# Reading the interface between a minibinder and a DUF7793 protein

The surface this binder covers, on a DUF7793 domain-containing protein from Myxococcota, combines a largely hydrophobic helix, methionines on nearby strands, and bordering loops and helical turns that carry serines and arginines. The binder is a 65-residue miniprotein with three helices.

Target sequence: MSESFIPRDARGVIDTRTERLWLHPDGYVIAEVKPGLVADLDDAIVNVEAVATLAAGKPRPLLLDMRAHASSATRECRDYYAGSEAQRVNLAAAMLVRSNVSRVIGNFFLGLNKTRFPFRMFADVDEAIAWLRTFITEDPADRP

Starting binder: SKEYKDEIKEGLALMIGMINIFDEIYQMAADFRGQVDSYADEDISQAIADFMQRLKDKVKELNAQ

Predicted complex (target, then binder):
Amino acid sequence: MSESFIPRDARGVIDTRTERLWLHPDGYVIAEVKPGLVADLDDAIVNVEAVATLAAGKPRPLLLDMRAHASSATRECRDYYAGSEAQRVNLAAAMLVRSNVSRVIGNFFLGLNKTRFPFRMFADVDEAIAWLRTFITEDPADRP
Amino acid sequence: SKEYKDEIKEGLALMIGMINIFDEIYQMAADFRGQVDSYADEDISQAIADFMQRLKDKVKELNAQ
Repeated sequence: MSESFIPRDARGVIDTRTERLWLHPDGYVIAEVKPGLVADLDDAIVNVEAVATLAAGKPRPLLLDMRAHASSATRECRDYYAGSEAQRVNLAAAMLVRSNVSRVIGNFFLGLNKTRFPFRMFADVDEAIAWLRTFITEDPADRP
Repeated sequence: SKEYKDEIKEGLALMIGMINIFDEIYQMAADFRGQVDSYADEDISQAIADFMQRLKDKVKELNAQ
């Protein structure tokens, strides 16, 4: 079941064509990817800007929820996410996928290439969040 | 089983569509994804293991260039 991490009464939600984004009180950004769309370069730019806005001047861990997956991305979009602009705003990324098979395949592909920041796939929500918390300091500036 | 093959195809589609990889790796993954249903159920686990080894070998080749 793809239930939202973003509370119904949340404030400060950014809604882009392809994602819903929110800064969790613990200091990581949540990006819920909408299904059934092809993300292009303009989408990538808008989404990275949304993360930057929510991050409020410092890079933060990202929880990328792909469990409603039926989306794809153009090559230009994928190149942008792999580039320096995404590195600038992300300390680490945990991608949520629907199945352990997808998790194994995904982490195999990620292991074939050095990523610009720590990047792992999870099928378990609690494991993803626990891993992301390892990148969070107790500096009050990191909390919203 | 059909569920297992569907999960393999979904995982490959996610990687193909969402991760920046070499064009040759992208094409190998897309080709294998299109062939998953053609494998017998008892063969699919070995087929994906063989595919993953071919990917590792190709990445080593590409990085050596």

All structures and outcomes here are computed predictions, and none comes from an experiment. Each design is built from, and compared with, the parent sequence, meaning the best one so far. Residues belong to the binder unless marked as the target's.

## Around the target's hydrophobic helix

Q: Met15 lies against target Ile105, Gly106, Phe109 and Met121. What does Met15→Trp do?

A: The design is predicted to bind worse, and no reliable docked arrangement emerges. The rigid indole is probably too bulky for this space.

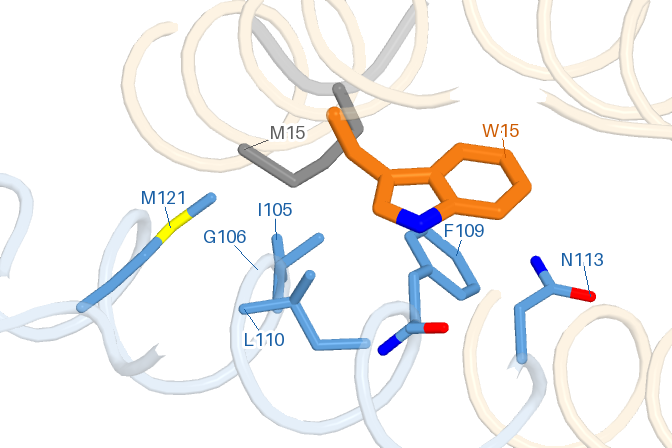
Met15→Trp, with the old side chain gray, the new one orange, and target residues including Ile105, Phe109 and Met121 blue. These views use one predicted model apiece and draw its polar contacts as dashes; the discussion ignores those that don't recur across predictions.

Q: Val59, on helix 3, touches target Leu112. How does Val59→Trp fare?

A: Predicted affinity is about the same, so the parent sequence stays. Tryptophan keeps the contact and hydrogen-bonds to that leucine's backbone, while Ala29 leaves target Phe109, perhaps offsetting the gain.

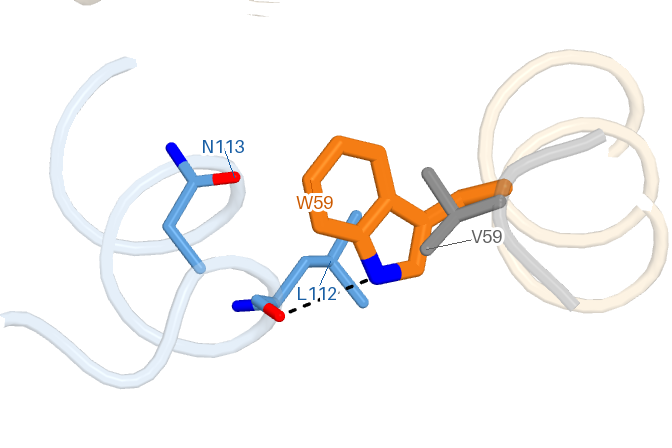
Val59→Trp beside target Leu112 and Asn113.

Q: Glu10 forms a salt bridge with target Arg98, and Leu55 meets target Phe108, Phe109 and Leu112. What follows from Glu10→Asn/Leu55→His?

A: The pair comes out behind in the prediction and cannot be placed with confidence. Losing the charge pair or putting a polar ring among hydrophobic groups could each be responsible.

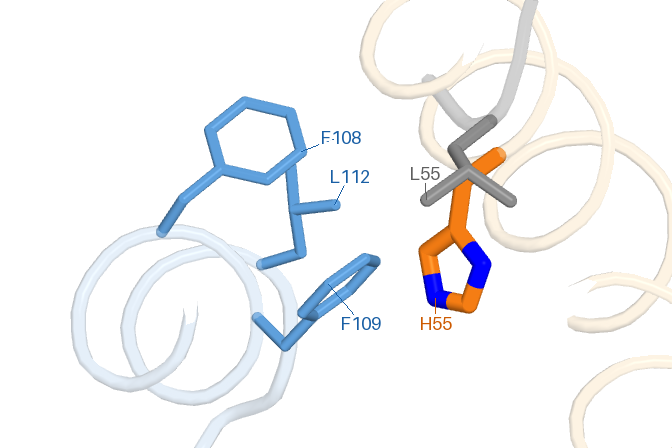
Leu55→His with target Phe108, Phe109 and Leu112.

Q: Ile21, in a loop, rests on target Phe109. Does Ile21→Val matter?

A: Expected binding hardly changes, and the substitution is not kept. Valine contacts target Asn113 instead, apparently an even trade.

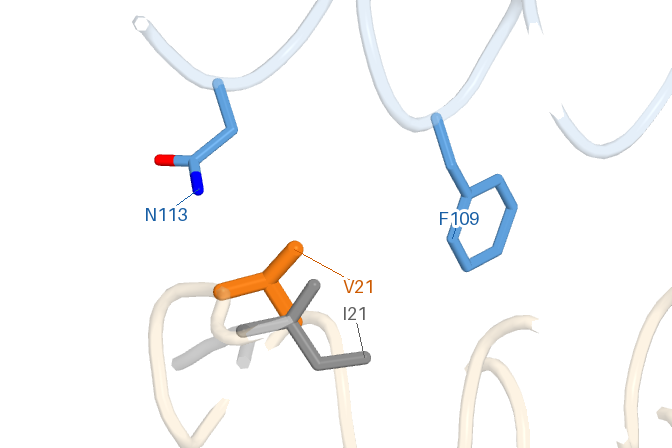
Ile21→Val near target Phe109 and Asn113.

Q: Leu55 sits against target Phe108, Phe109 and Leu112. What about Leu55→Ala?

A: This design is predicted to bind far better and becomes the parent sequence. Alanine retains only target Phe109, which Phe51 now also reaches. Ile19 gains target Gly106 and Asn20 a backbone hydrogen bond to target Asn113, although Ile8 and Met15 lose some packing. A smaller side chain may let the binder settle more comfortably around the phenylalanine.

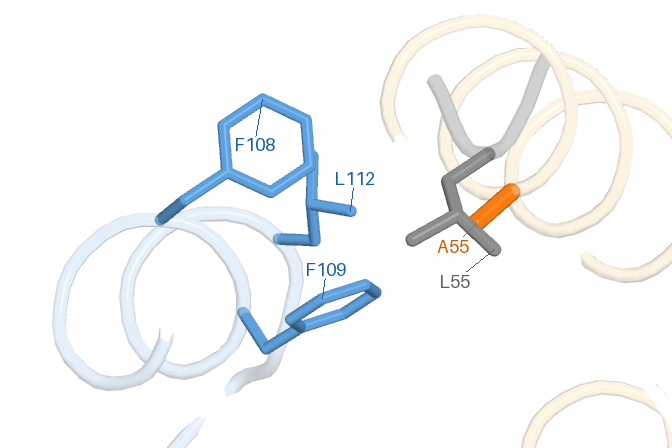
Leu55→Ala facing target Phe108, Phe109 and Leu112.

## Helix 1 and the neighboring hydrophobic patch

Q: Glu7 touches target Ser99 and Val101, and Gly11 makes a backbone hydrogen bond to target Ser102. What is the effect of Glu7→Tyr/Gly11→Gln?

A: Predicted affinity is lower. Both new side chains meet target Ser102, and glutamine hydrogen-bonds to the target backbone, but the binder shifts, losing its salt bridge to target Arg98 and the Leu14 contact with target Val97. The added bulk plausibly displaces helix 1.

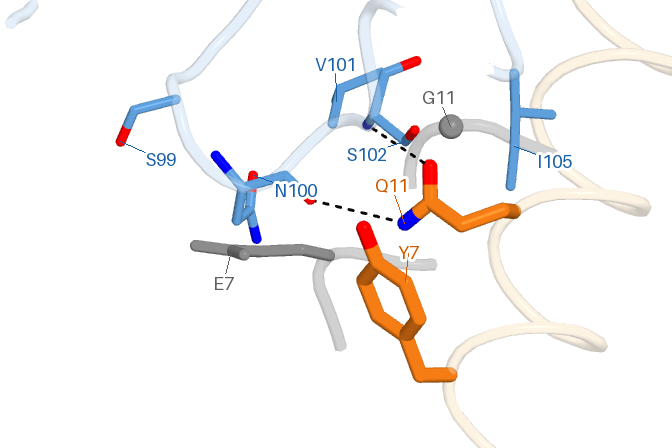
Glu7→Tyr/Gly11→Gln along target Ser99 to Ser102 and Ile105.

Q: Met18 contacts target Met66 and Met95. How does Met18→Asn compare?

A: It comes out ahead in the prediction and joins Ala55 in the parent sequence. Asparagine keeps only target Met95. A short polar residue may suit the end of helix 1, but the contacts do not explain the gain.

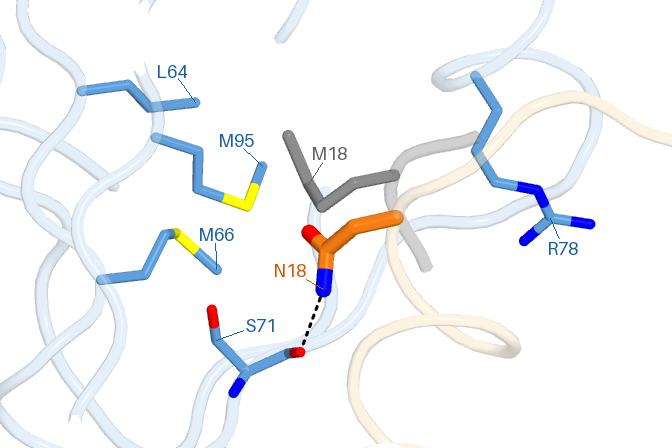
Met18→Asn among target Met66, Ser71 and Met95.

Q: Met15 now leans only on target Phe109. What happens with Met15→Val?

A: The prediction is essentially level, so methionine stays. Valine touches target Ile105 as well as Phe109, suggesting that a compact hydrophobic group is enough here.

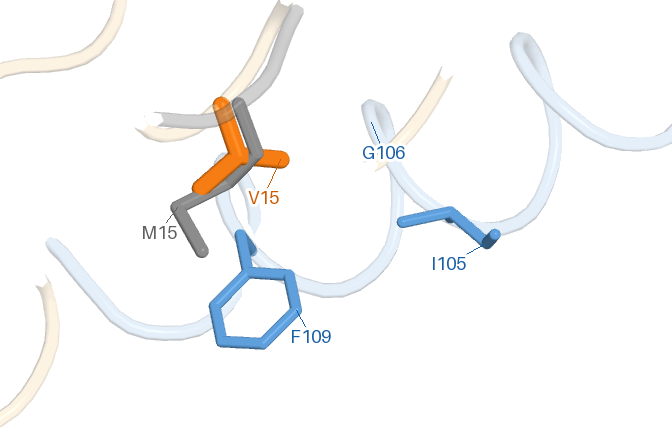
Met15→Val with target Ile105, Gly106 and Phe109.

Q: Phe51 presses against target Phe109. Where does Phe51→Val land?

A: It is expected to be a weaker binder. Valine makes no lasting target contact, and Lys56 loses target Phe108. The reach of the aromatic ring seems useful.

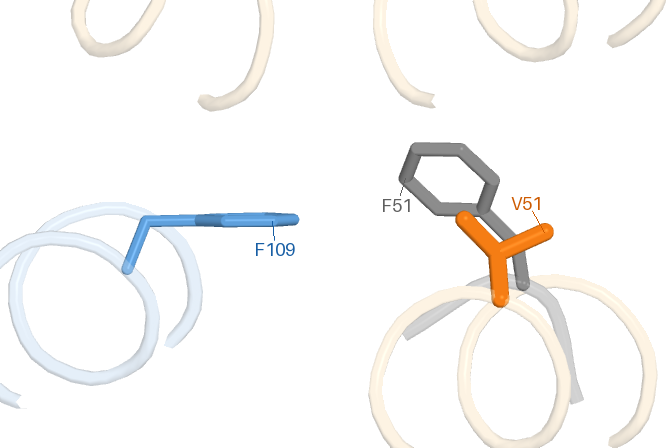
Phe51→Val opposite target Phe109.

Q: Gly11 bonds through its backbone to target Ser102, while Ile16 grazes target Arg78. What does Gly11→Trp/Ile16→Val give?

A: Predicted affinity is far lower, with no dependable binding geometry. Crowding by tryptophan is the likelier cause, though this design cannot separate the two substitutions.

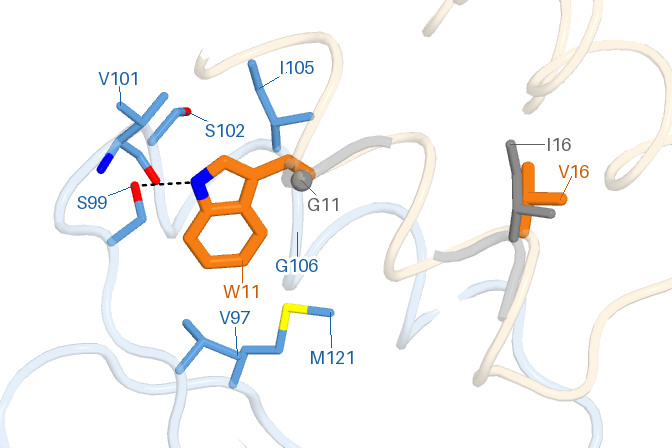
Gly11→Trp/Ile16→Val with target Val97, Ser102, Ile105 and Met121.

## The binder's loop and its flanking helices

Q: Asn20 touches target Ala82 and has a backbone hydrogen bond to target Asn113. What results from Asn20→Ile?

A: The design is predicted to bind worse. Isoleucine meets target Phe109, and the backbone bond moves to target Arg78. Ile19 loses target Gly106 and Leu110, and Tyr26 its hydrogen bond to target Arg78. A branched hydrophobic residue may rearrange the loop at its neighbors' expense.

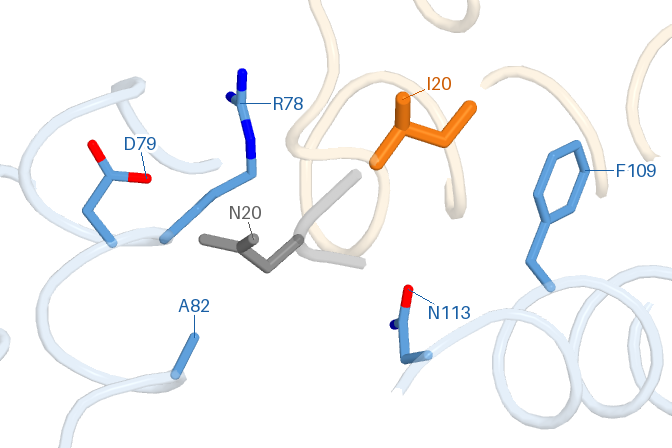
Asn20→Ile amid target Arg78, Ala82, Phe109 and Asn113.

Q: Gly11 has its backbone bond to target Ser102. How does Gly11→Ile do by itself?

A: It falls far behind in the prediction. Isoleucine contacts target Ser102, Ile105, Gly106 and Met121, but Glu7, Leu14 and Ile19 all lose contacts. The side chain probably acts as a wedge, so more packing at one position can mean a poorer fit overall.

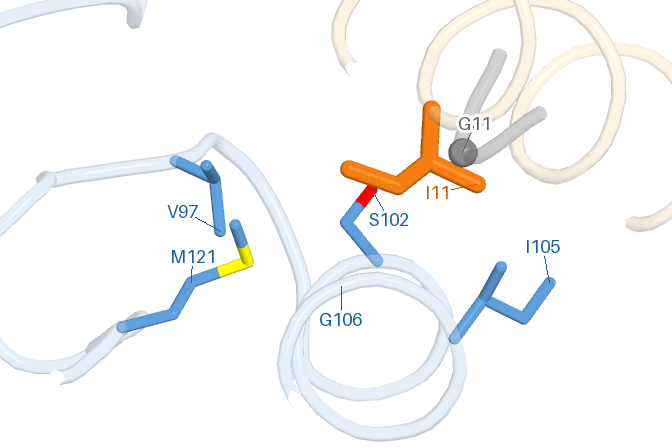
Gly11→Ile against target Ser102, Ile105, Gly106 and Met121.

Q: Ile21 now meets target Asn113, and Ile25 target Phe109. What comes of Ile21→Ala/Ile25→Val?

A: A much weaker binder is expected. Val25 still reaches the phenylalanine, but Ala21 only brushes target Asn113, and Asn20 loses its backbone bond there. Trimming both side chains may leave the loop poorly supported.

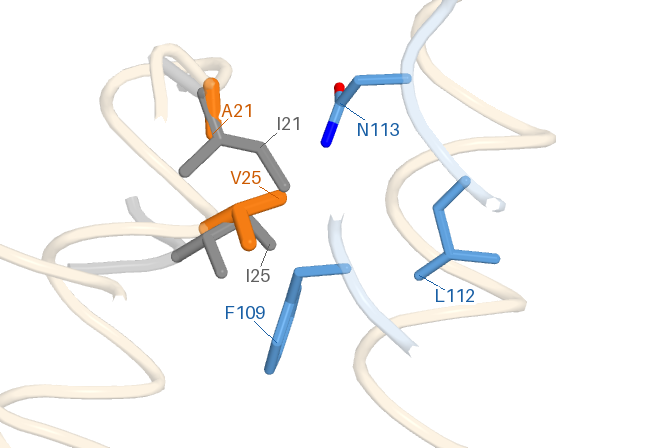
Ile21→Ala/Ile25→Val near target Phe109, Leu112 and Asn113.

Q: Glu10 pairs with target Arg98, and Leu14 rests on target Val97. How does Glu10→Asn/Leu14→Thr fare?

A: Its predicted affinity is lower. Neutral asparagine cannot form the salt bridge, and threonine touches target Met121 instead of Val97. Either loss could matter.

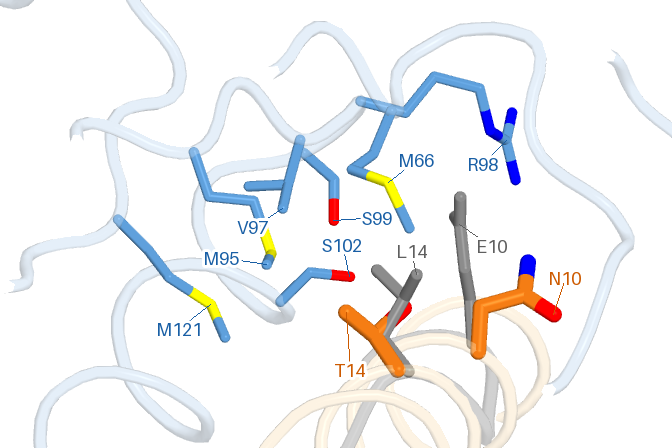
Glu10→Asn/Leu14→Thr with target Val97, Arg98 and Met121.

Q: Ile8 only skims target Val101 and Ile105. What does Ile8→Tyr change?

A: The design is predicted to bind far worse. Tyrosine settles on target Val101, while Tyr4 loses that residue and Glu7 loses target Ser99. The ring may push the start of helix 1 away.

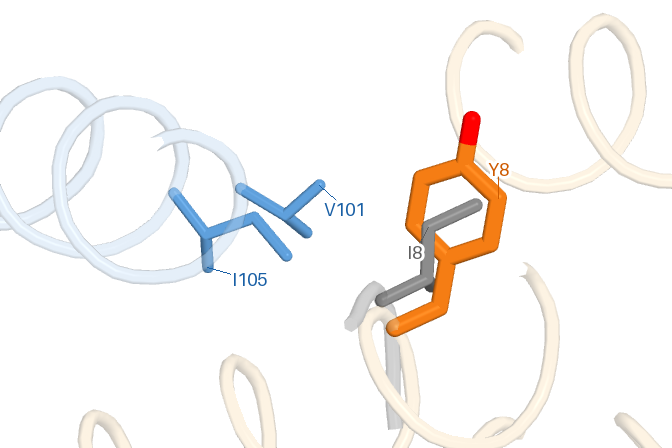
Ile8→Tyr beside target Val101 and Ile105.

Q: Gly17 lightly touches target Ser72, Ala73 and Arg78, and Ile19 nestles among target Gly106, Phe109, Leu110 and Met121. What about Gly17→Asn/Ile19→Leu?

A: This pair comes out behind in the prediction. Asn17 contacts target Ser72 and makes a backbone bond with target Ala73. Leu19 gains a backbone bond to target Arg78 but loses target Gly106 and Phe109. Leucine's shape may fit less well, though neither substitution is tested alone.

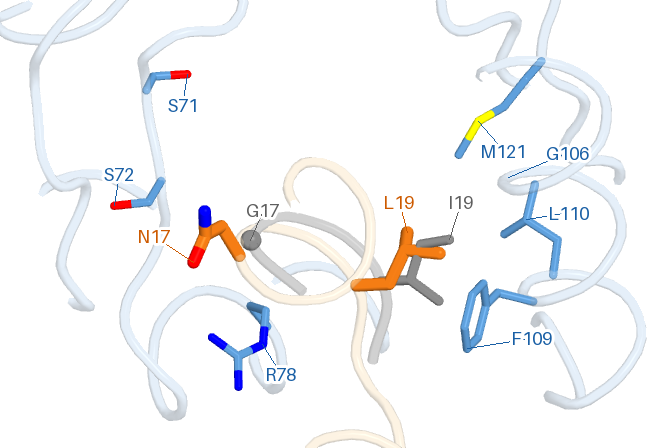
Gly17→Asn/Ile19→Leu with target Ser72, Arg78, Leu110 and Met121.

Q: Met15 touches target Phe109, while Tyr26 lies along target Arg78 and hydrogen-bonds to it. What is the effect of Met15→Val/Tyr26→Arg?

A: Predicted affinity is far higher, and both substitutions enter the parent sequence. Val15 and Ile8 contact target Ile105, and Leu14 gains target Met95 and Met121. Arg26 lies against target Arg78 despite their shared positive charge. Since Met15→Val alone is neutral in the same background, Arg26 appears to drive the gain, by itself or together with valine. Its own contacts do not explain why.

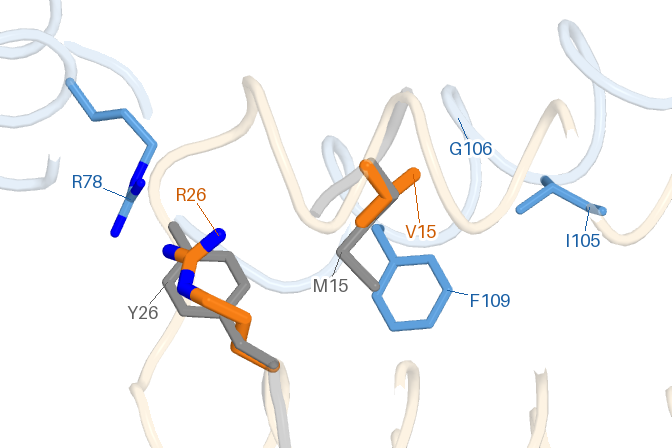
Met15→Val/Tyr26→Arg with target Arg78, Ile105 and Phe109.

Q: Gly11 still has its backbone bond to target Ser102. How does Gly11→Lys compare?

A: It is expected to be a far weaker binder, and no trustworthy complex is modelled. Even a flexible side chain seems too large here.

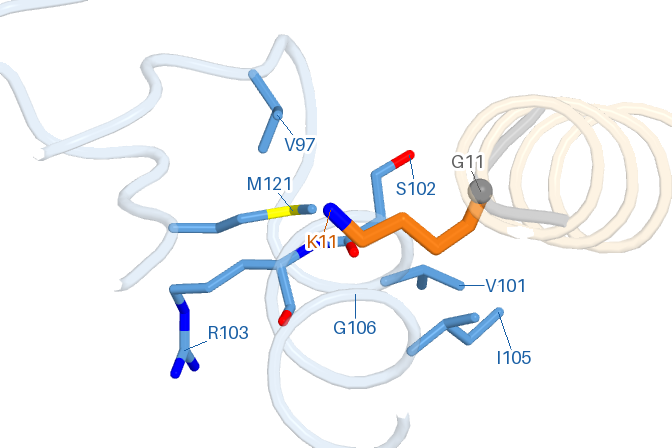
Gly11→Lys, laid onto the parent's pose, near target Val101, Ser102 and Ile105.

## What this target wants from a binder

The best design carries Met15→Val/Met18→Asn/Tyr26→Arg/Leu55→Ala. It is predicted to bind far better than the start, with a confidently modelled interface.

Its sequence: SKEYKDEIKEGLALVIGNINIFDEIRQMAADFRGQVDSYADEDISQAIADFMQRAKDKVKELNAQ

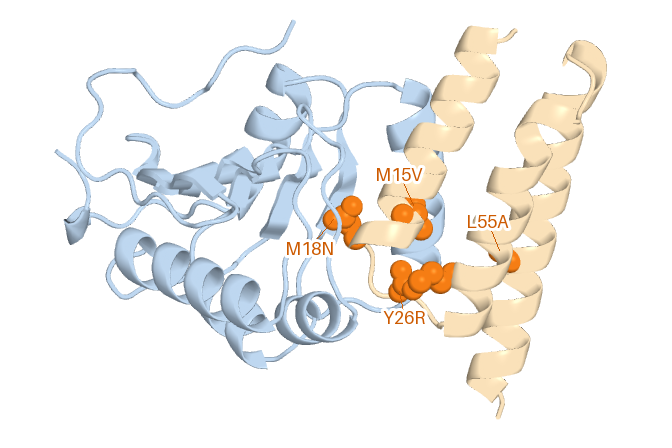
The whole complex, with the target pale blue, the binder pale orange and the substituted side chains as orange spheres.

The predictions favor hydrophobic cover of carefully matched size. Val15, Ile25, Phe51 and Ala55 surround target Phe109, with an aromatic ring preferred at 51 and a small side chain at 55. Leu14 covers target Met95, Val97 and Met121, and Ile19 meets target Leu110 and Met121. Helix 1 appears to need a close approach, with glycine at 11 and isoleucine rather than tyrosine at 8.

Around this core, the favored residues are polar. Glu10 and Asp23 pair with target Arg98 and Arg75, Asn18 hydrogen-bonds to the backbone of target Ser71, and Asn20 sits by target Ala82. Arginine is favored at 26, at least alongside Val15.

The predictions argue against bulky replacements at 8, 11 and 15, isoleucine at 20, and shortening 21 and 25 together. A new contact is worth little if it costs the neighboring residues theirs.